The target was a restriction endonuclease from Enterobacterales, or possibly one domain of it. Enzymes of this class cut DNA.

Target sequence: MATVARRCEGVGAGARRSQEINTFPHFGQKIAYLRKIDPFVFEELLLEGFERRGFEVIRNRRYTGDGGIDGRVKIDGQTWLIQAKRYTSYIAVGHVRDFSDLLNATGARGFFCHTGKTREGTKSLIRGDSRMILVSGQKLLDLIATDAPFIPYPGYRPPTEMVHPEQETT

The binding site was a helical surface bearing aromatic, polar and basic side chains, together with neighboring loops. The starting binder was a helical minibinder of 83 residues.

Starting binder sequence: MSERFRRLFEEFKRELAEAEGASREELLALYKRYARRLRGFSKEEINAFGDYLFKKIPGGSEDFMDALLEVDPELFFQLSEPQ

Co-folded model of the target and the binder:
Amino acid sequence: MATVARRCEGVGAGARRSQEINTFPHFGQKIAYLRKIDPFVFEELLLEGFERRGFEVIRNRRYTGDGGIDGRVKIDGQTWLIQAKRYTSYIAVGHVRDFSDLLNATGARGFFCHTGKTREGTKSLIRGDSRMILVSGQKLLDLIATDAPFIPYPGYRPPTEMVHPEQETT
Amino acid sequence: MSERFRRLFEEFKRELAEAEGASREELLALYKRYARRLRGFSKEEINAFGDYLFKKIPGGSEDFMDALLEVDPELFFQLSEPQ
Repeated sequence: MATVARRCEGVGAGARRSQEINTFPHFGQKIAYLRKIDPFVFEELLLEGFERRGFEVIRNRRYTGDGGIDGRVKIDGQTWLIQAKRYTSYIAVGHVRDFSDLLNATGARGFFCHTGKTREGTKSLIRGDSRMILVSGQKLLDLIATDAPFIPYPGYRPPTEMVHPEQETT
Repeated sequence: MSERFRRLFEEFKRELAEAEGASREELLALYKRYARRLRGFSKEEINAFGDYLFKKIPGGSEDFMDALLEVDPELFFQLSEPQ
């Protein structure tokens, strides 16, 4: 009863899709699945992935005029913008530049999350942007998975209650 | 693995090797042709395509699984079911 009607509903949809993704044995199957699901479910999977790891997430439910931002996450006292794009091919470099411009204008940092492929030139562009972190491929799958570690950016450390100062040597 | 599968898989590998330099559109058409021929094979046999492409061609495993999902969604989702 009503199982089909509930597949795309918000509450619990991300957890169910994460479990389905984990049952696929191969990277390609997982990515193809993500490319096909409802875009709002895809966005919720990402937000739940951050939230599962203890980050505070602010969702942009049904807001369409928010510059294409799907949500915000707070990490180490800083707000990061989250943009999620479903691609079946190479991402449009223009979408990356538009996000970079938004981060520049707001002074925010951000995660550009996508299911597509990234040309080497576009990877270099993103690596050269200190405000933007690419989340694609295995990193995307790690974020969504319930049983994989996810390090949001190089050098990230867990919340202070878990940090032992005597191990901070440089 | 079945003899019927081994012939299909060797045919696929040969055609893929001959398609070096093919456009993305041409590769996707190739993947769809073979994905349509996967009905009746075991999960292990179908997964061999994904395993091969994952190791052989950047982006190939997800593009092949895109093709499978497009031409045979029922088969695609059967790969996620318990054994």

On the target, the site comprised most of the stretch from Thr23 to Lys36, along with loop residues Thr88, Ser89, Tyr90 and Lys117. Each design was made by mutating the current lead, initially the starting binder, and was compared with it. All structures and outcomes described here were computed, and none was measured.

## Design 1: Ser61Asn + Phe76Trp

Ser61Asn + Phe76Trp was predicted to impair binding. In the binder, Ser61 of helix 4 had grazed target Phe27 and Gly28, while Phe76 of helix 5 had rested against target Phe24, Gln29 and Ala32. The variant could not be placed reliably on the target. Tryptophan may have been too bulky, but the effects of the two mutations could not be separated.

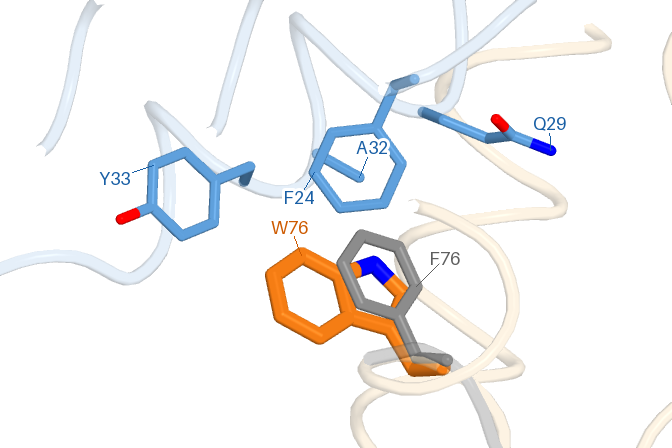
Phe76Trp is overlaid on the earlier pose, with the old side chain in gray, the new one in orange, and target Phe24, Gln29, Ala32 and Tyr33 in blue. Here and below, any dashes link polar atoms that lie close in one sampled model; only those that persist from model to model count as bonds in the text.

## Design 2: Arg24Glu

Arg24Glu was predicted to boost binding greatly. The arginine, in binder helix 2, had hydrogen-bonded to target Ser89 and the backbone of Thr88, but it had also held a positive charge near target Lys117. Glutamate kept a hydrogen bond to Ser89, lay against target Tyr90 and formed a salt bridge with Lys117. Turning repulsion into attraction probably accounted for the gain. This design became the current lead.

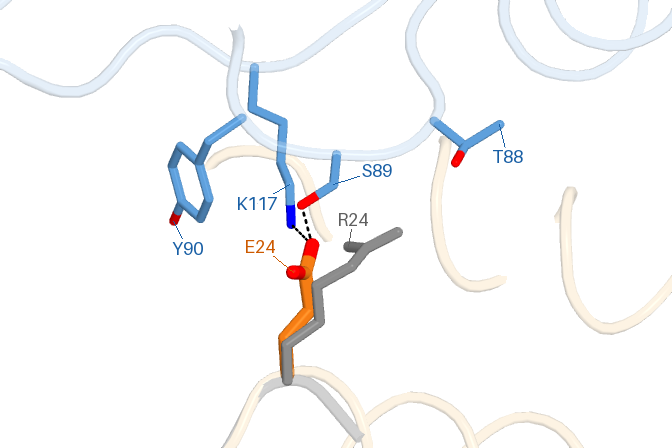
Arg24Glu is shown near target Thr88, Ser89, Tyr90 and Lys117, with the old binder overlaid on the new pose.

## Design 3: Phe76Met

Phe76Met was predicted to destabilize the complex severely. It removed the ring that had met target Phe24, Gln29 and Ala32, and no dependable binding mode emerged. Methionine is hydrophobic but flexible, and may have been a poor substitute for a flat, rigid ring.

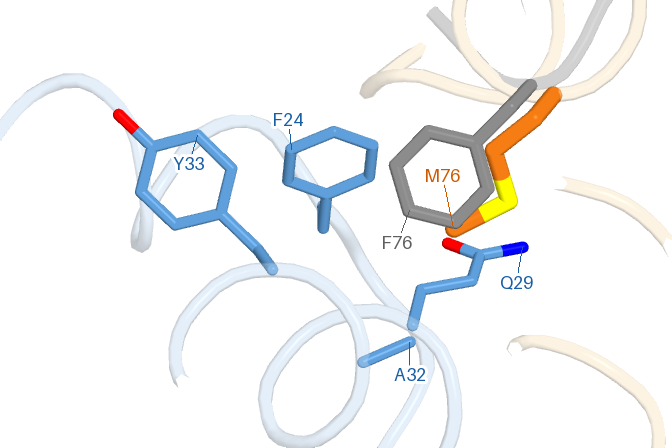
Phe76Met is shown with target Phe24, Gln29, Ala32 and Tyr33.

## Design 4: Glu24Trp

Glu24Trp was predicted to be very harmful. Tryptophan only brushed target Thr88, Ser89 and Lys117, giving up the glutamate's hydrogen bond, salt bridge and contact with Tyr90. A large neutral ring apparently offered little to these polar loops.

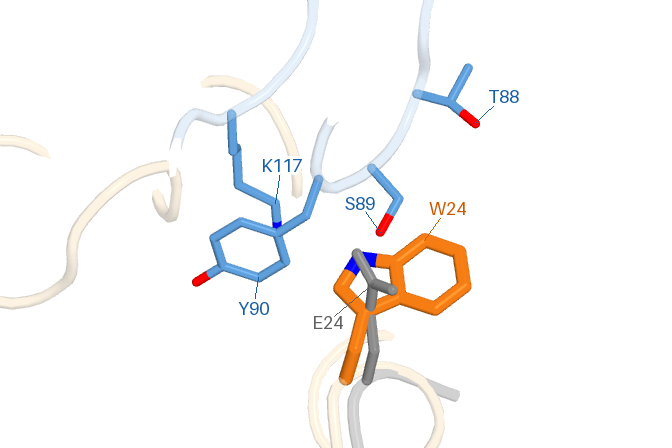
Glu24Trp appears beside target Thr88, Ser89, Tyr90 and Lys117.

## Design 5: Glu24Val

At the same position, Glu24Val was predicted to diminish binding. Valine retained only a marginal contact with target Ser89. Its short hydrocarbon side chain could neither accept a hydrogen bond nor pair with target Lys117, which likely explained the loss.

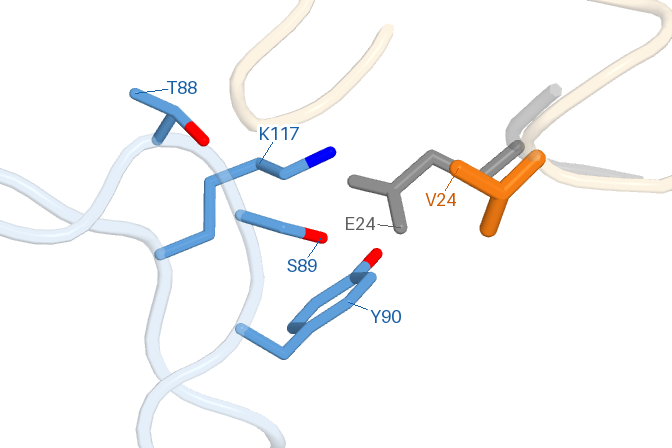
Glu24Val is drawn with target Thr88, Ser89, Tyr90 and Lys117.

## Design 6: Leu69Phe

Leu69Phe, in binder helix 4, was predicted to be harmless but brought no gain. Both side chains leaned on target Lys36, whose long aliphatic stem can suit either kind of hydrophobic partner. Binder Glu62 lost contact with target Phe27 at no evident cost. The current lead kept leucine.

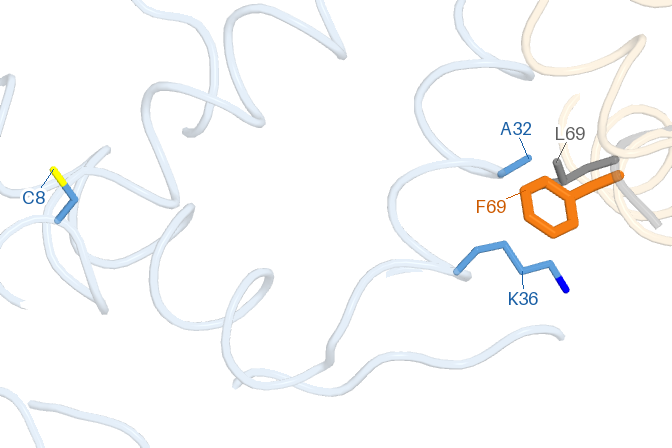
Leu69Phe is shown with target Cys8, Ala32 and Lys36.

## Design 7: Glu24Pro

Glu24Pro was predicted to destabilize the complex. The interactions with target Ser89, Tyr90 and Lys117 disappeared, and proline made no lasting contact in their place. Proline can also disturb a helix, but loss of the carboxylate was the simplest explanation shared with the tryptophan and valine variants.

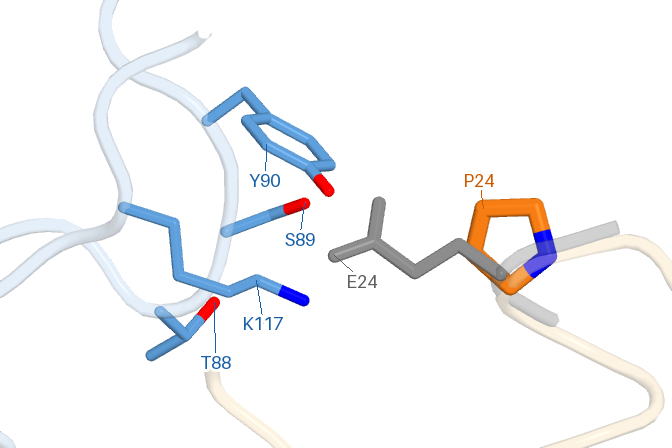
Glu24Pro appears with target Thr88, Ser89, Tyr90 and Lys117.

## Design 8: Asp63Arg

Asp63Arg was predicted to impair binding severely. From binder helix 4, the aspartate had formed salt bridges with target Arg35 and Lys117. With arginine, the binder's placement became uncertain. A positive charge facing these basic residues would be expected to repel them.

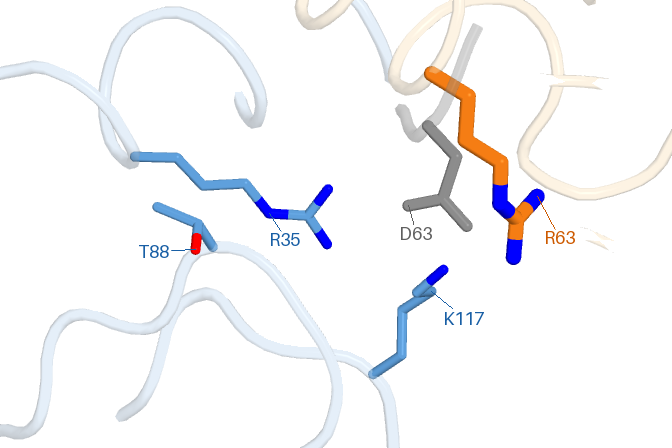
Asp63Arg is shown with target Arg35, Thr88 and Lys117.

## Design 9: Glu62Val

Glu62Val, also in helix 4, was predicted to be harmful. Glutamate had lain against target Phe27, Ile31 and Arg35. Valine kept those neighbors and added Gly28, while binder Asp63 lost its close packing against target Lys117. Removing a negative charge near Arg35 may have mattered, although Glu62 had formed no salt bridge there.

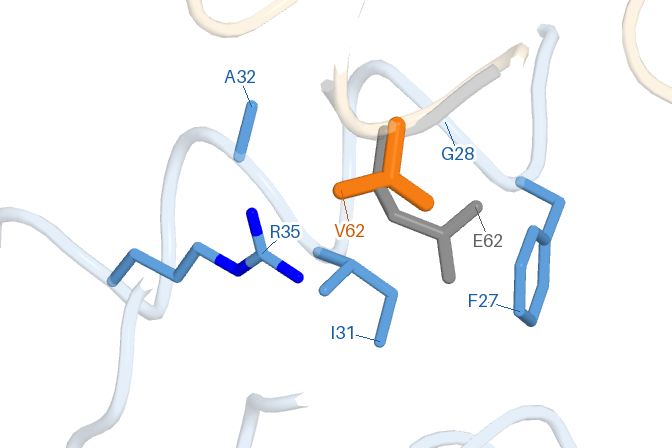
Glu62Val is drawn among target Phe27, Gly28, Ile31, Ala32 and Arg35.

## Design 10: Ser80Arg + Glu81Thr

Together, Ser80Arg + Glu81Thr were predicted to stabilize the complex greatly. Both positions lay in the loop after binder helix 5. Arg80 contacted target Thr23 and Phe24, as serine had. Glu81 had made no persistent contact, whereas Thr81 hydrogen-bonded to the backbone of target Thr23, in part through its own backbone. The pair plausibly anchored the binder's tail, though neither mutation could be credited alone. Both joined Glu24 in the current lead.

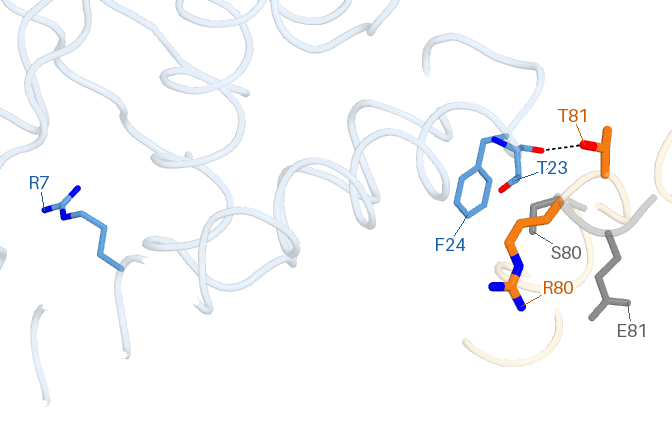
Ser80Arg + Glu81Thr are shown with target Arg7, Thr23 and Phe24.

## Design 11: Leu69Phe + Arg80Ala

Leu69Phe + Arg80Ala was predicted to diminish binding sharply. The contacts did not reveal why: Phe69 still met target Lys36, and Ala80 still met target Thr23 and Phe24. Since Leu69Phe had been neutral in an earlier lead, the shortened side chain at position 80 was the likelier cause, but it was not tested alone.

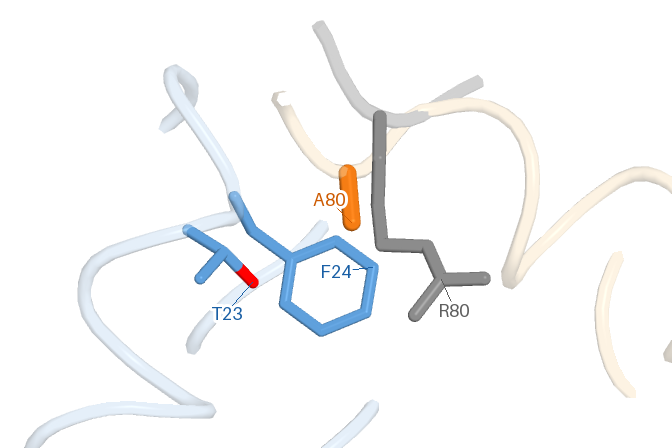
Arg80Ala appears beside target Thr23 and Phe24.

## Design 12: Phe54Ile

Phe54Ile, in binder helix 3, was predicted to leave binding about the same. Phenylalanine had touched target Phe27, and isoleucine touched His26 instead. Binder Asp51 gained a backbone hydrogen bond to His26, while binder Asn47 lost its hydrogen bond to that residue and binder Glu62 lost contact with target Arg35. These shifts may have offset one another, and the mutation was not retained.

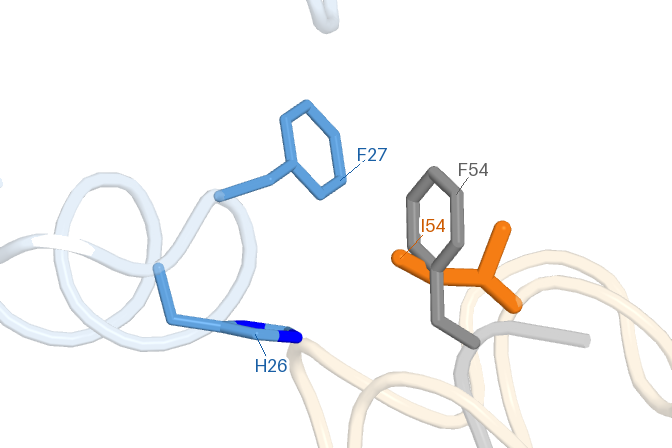
Phe54Ile is shown with target His26 and Phe27.

## Design 13: Glu62Val

Repeated in the lead carrying Arg80 and Thr81, Glu62Val was predicted to be very harmful. Here glutamate had contacted target Ile31 and Arg35, and valine reached Phe27 and Gly28 as well. The wider contact did not explain the loss. As before, an acidic side chain may simply have suited this basic neighborhood better.

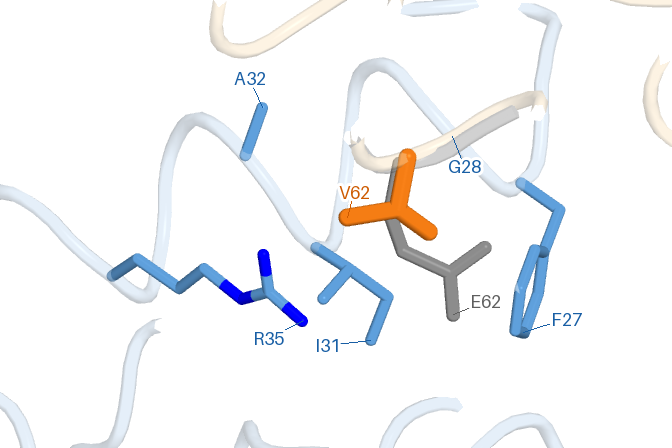
Glu62Val appears with target Phe27, Gly28, Ile31, Ala32 and Arg35.

## Design 14: Met65Phe

Met65Phe was predicted to improve binding. From binder helix 4, methionine had covered target Gly28 and Gln29, and phenylalanine extended that coverage to His26. Glycine leaves the helix backbone exposed, so a flat ring may have fitted well over it.

Elsewhere, binder Phe76 reached target Tyr33, and binder Asp51 gained a backbone hydrogen bond to His26. Binder Asn47 lost its hydrogen bond to His26, and binder Glu62 its contact with target Arg35. The shifts at Asp51, Asn47 and Glu62 had also accompanied the neutral Phe54Ile, making the new aromatic contacts the likelier source of the gain. This design became the current lead.

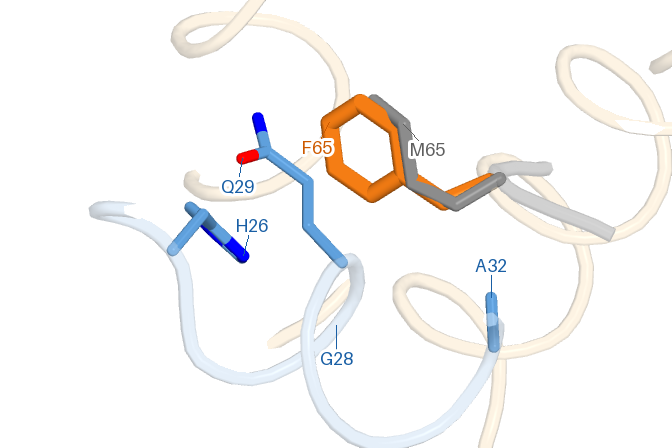
Met65Phe is drawn with target His26, Gly28, Gln29 and Ala32.

## Design 15: Phe77Val

Phe77Val, in binder helix 5, was predicted to be harmless, with little change either way. The ring had rested on target Phe24 and Tyr33, whereas valine made no consistent contact. Unlike its neighbor Phe76, this ring apparently contributed little. The current lead was unchanged.

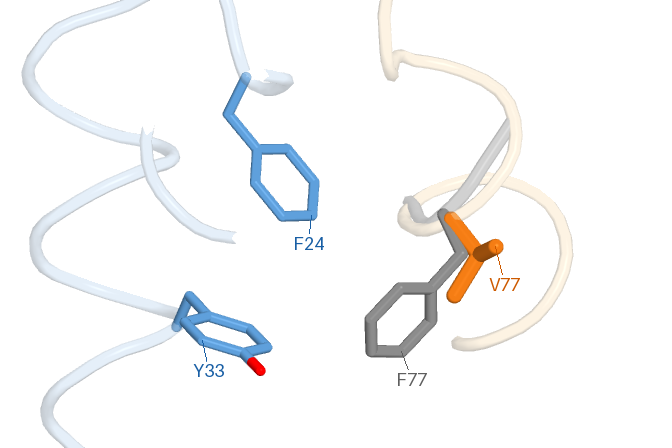
Phe77Val is shown with target Phe24 and Tyr33.

## Design 16: Asp63Glu

Asp63Glu was predicted to diminish binding. Glutamate preserved the salt bridges to target Arg35 and Lys117, so local contacts offered no explanation. Farther away, the hydrogen bond from binder Glu24 moved from target Ser89 to Tyr90. Target His26 gained a backbone hydrogen bond with binder Gly50 but lost its packing with binder Asn47. The longer side chain may have nudged the binder out of its preferred fit.

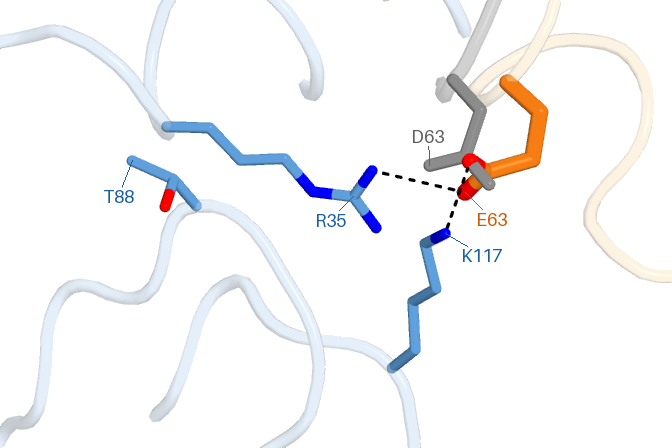
Asp63Glu appears with target Arg35, Thr88 and Lys117.

## Design 17: Phe54Tyr + Leu69Phe

Phe54Tyr + Leu69Phe was predicted to have little net effect. Like the residues they replaced, Tyr54 contacted target Phe27 and Phe69 contacted target Lys36. Binder Asp66 left target Arg35 and formed its salt bridge with Lys36 instead, perhaps an even exchange. Neither mutation was carried forward.

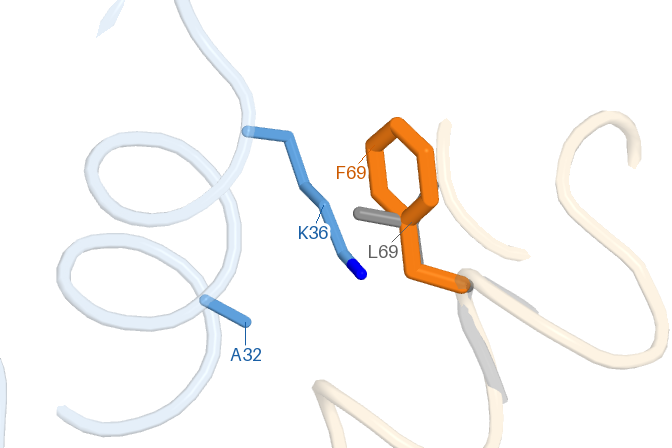
Leu69Phe is drawn beside target Ala32 and Lys36.

## Design 18: Arg80Gln

Arg80Gln was predicted to be neutral. Glutamine maintained the contacts with target Thr23 and Phe24 and added a hydrogen bond to Thr23. Taken with the serine and alanine variants, this suggested that length mattered more than positive charge at this position. The current lead kept arginine.

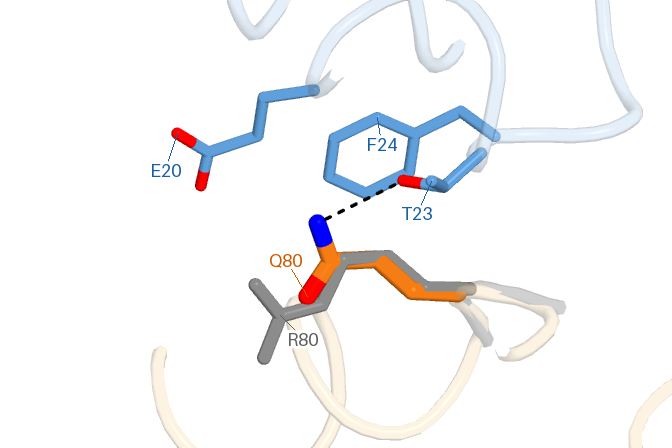
Arg80Gln is shown with target Glu20, Thr23 and Phe24.

## The final binder and the target's preferences

The best design overall was design 14, which carried Arg24Glu + Met65Phe + Ser80Arg + Glu81Thr and was predicted to bind far better than the starting binder.

Final binder sequence: MSERFRRLFEEFKRELAEAEGASEEELLALYKRYARRLRGFSKEEINAFGDYLFKKIPGGSEDFFDALLEVDPELFFQLRTPQ

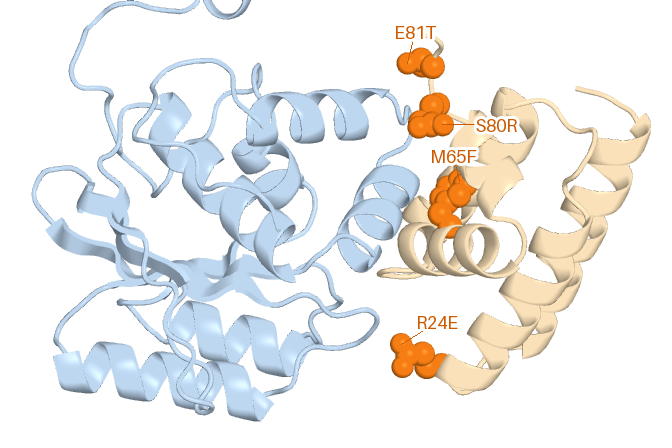
The whole final complex is shown with the target in pale blue, the binder in pale orange, and the side chains that differ from the start as orange spheres.

The predictions favored acidic binder residues facing the basic patch formed by target Arg35 and Lys117: glutamate at positions 24 and 62, and aspartate rather than glutamate at 63. Against the surface from target Phe24 to Tyr33, they favored phenylalanine at binder positions 65 and 76. Beside target Thr23, they favored a long polar residue at 80, either arginine or glutamine, combined with threonine at 81.

Binder positions 54, 69 and 77 appeared more tolerant, while Asn47, Asp51, Asp66 and Leu79 made contacts whose importance went untested. The changes to avoid, on these predictions, were a positive charge at 24 or 63, loss of the acid at 24 or 62, methionine and possibly tryptophan at 76, and probably a very short side chain at 80.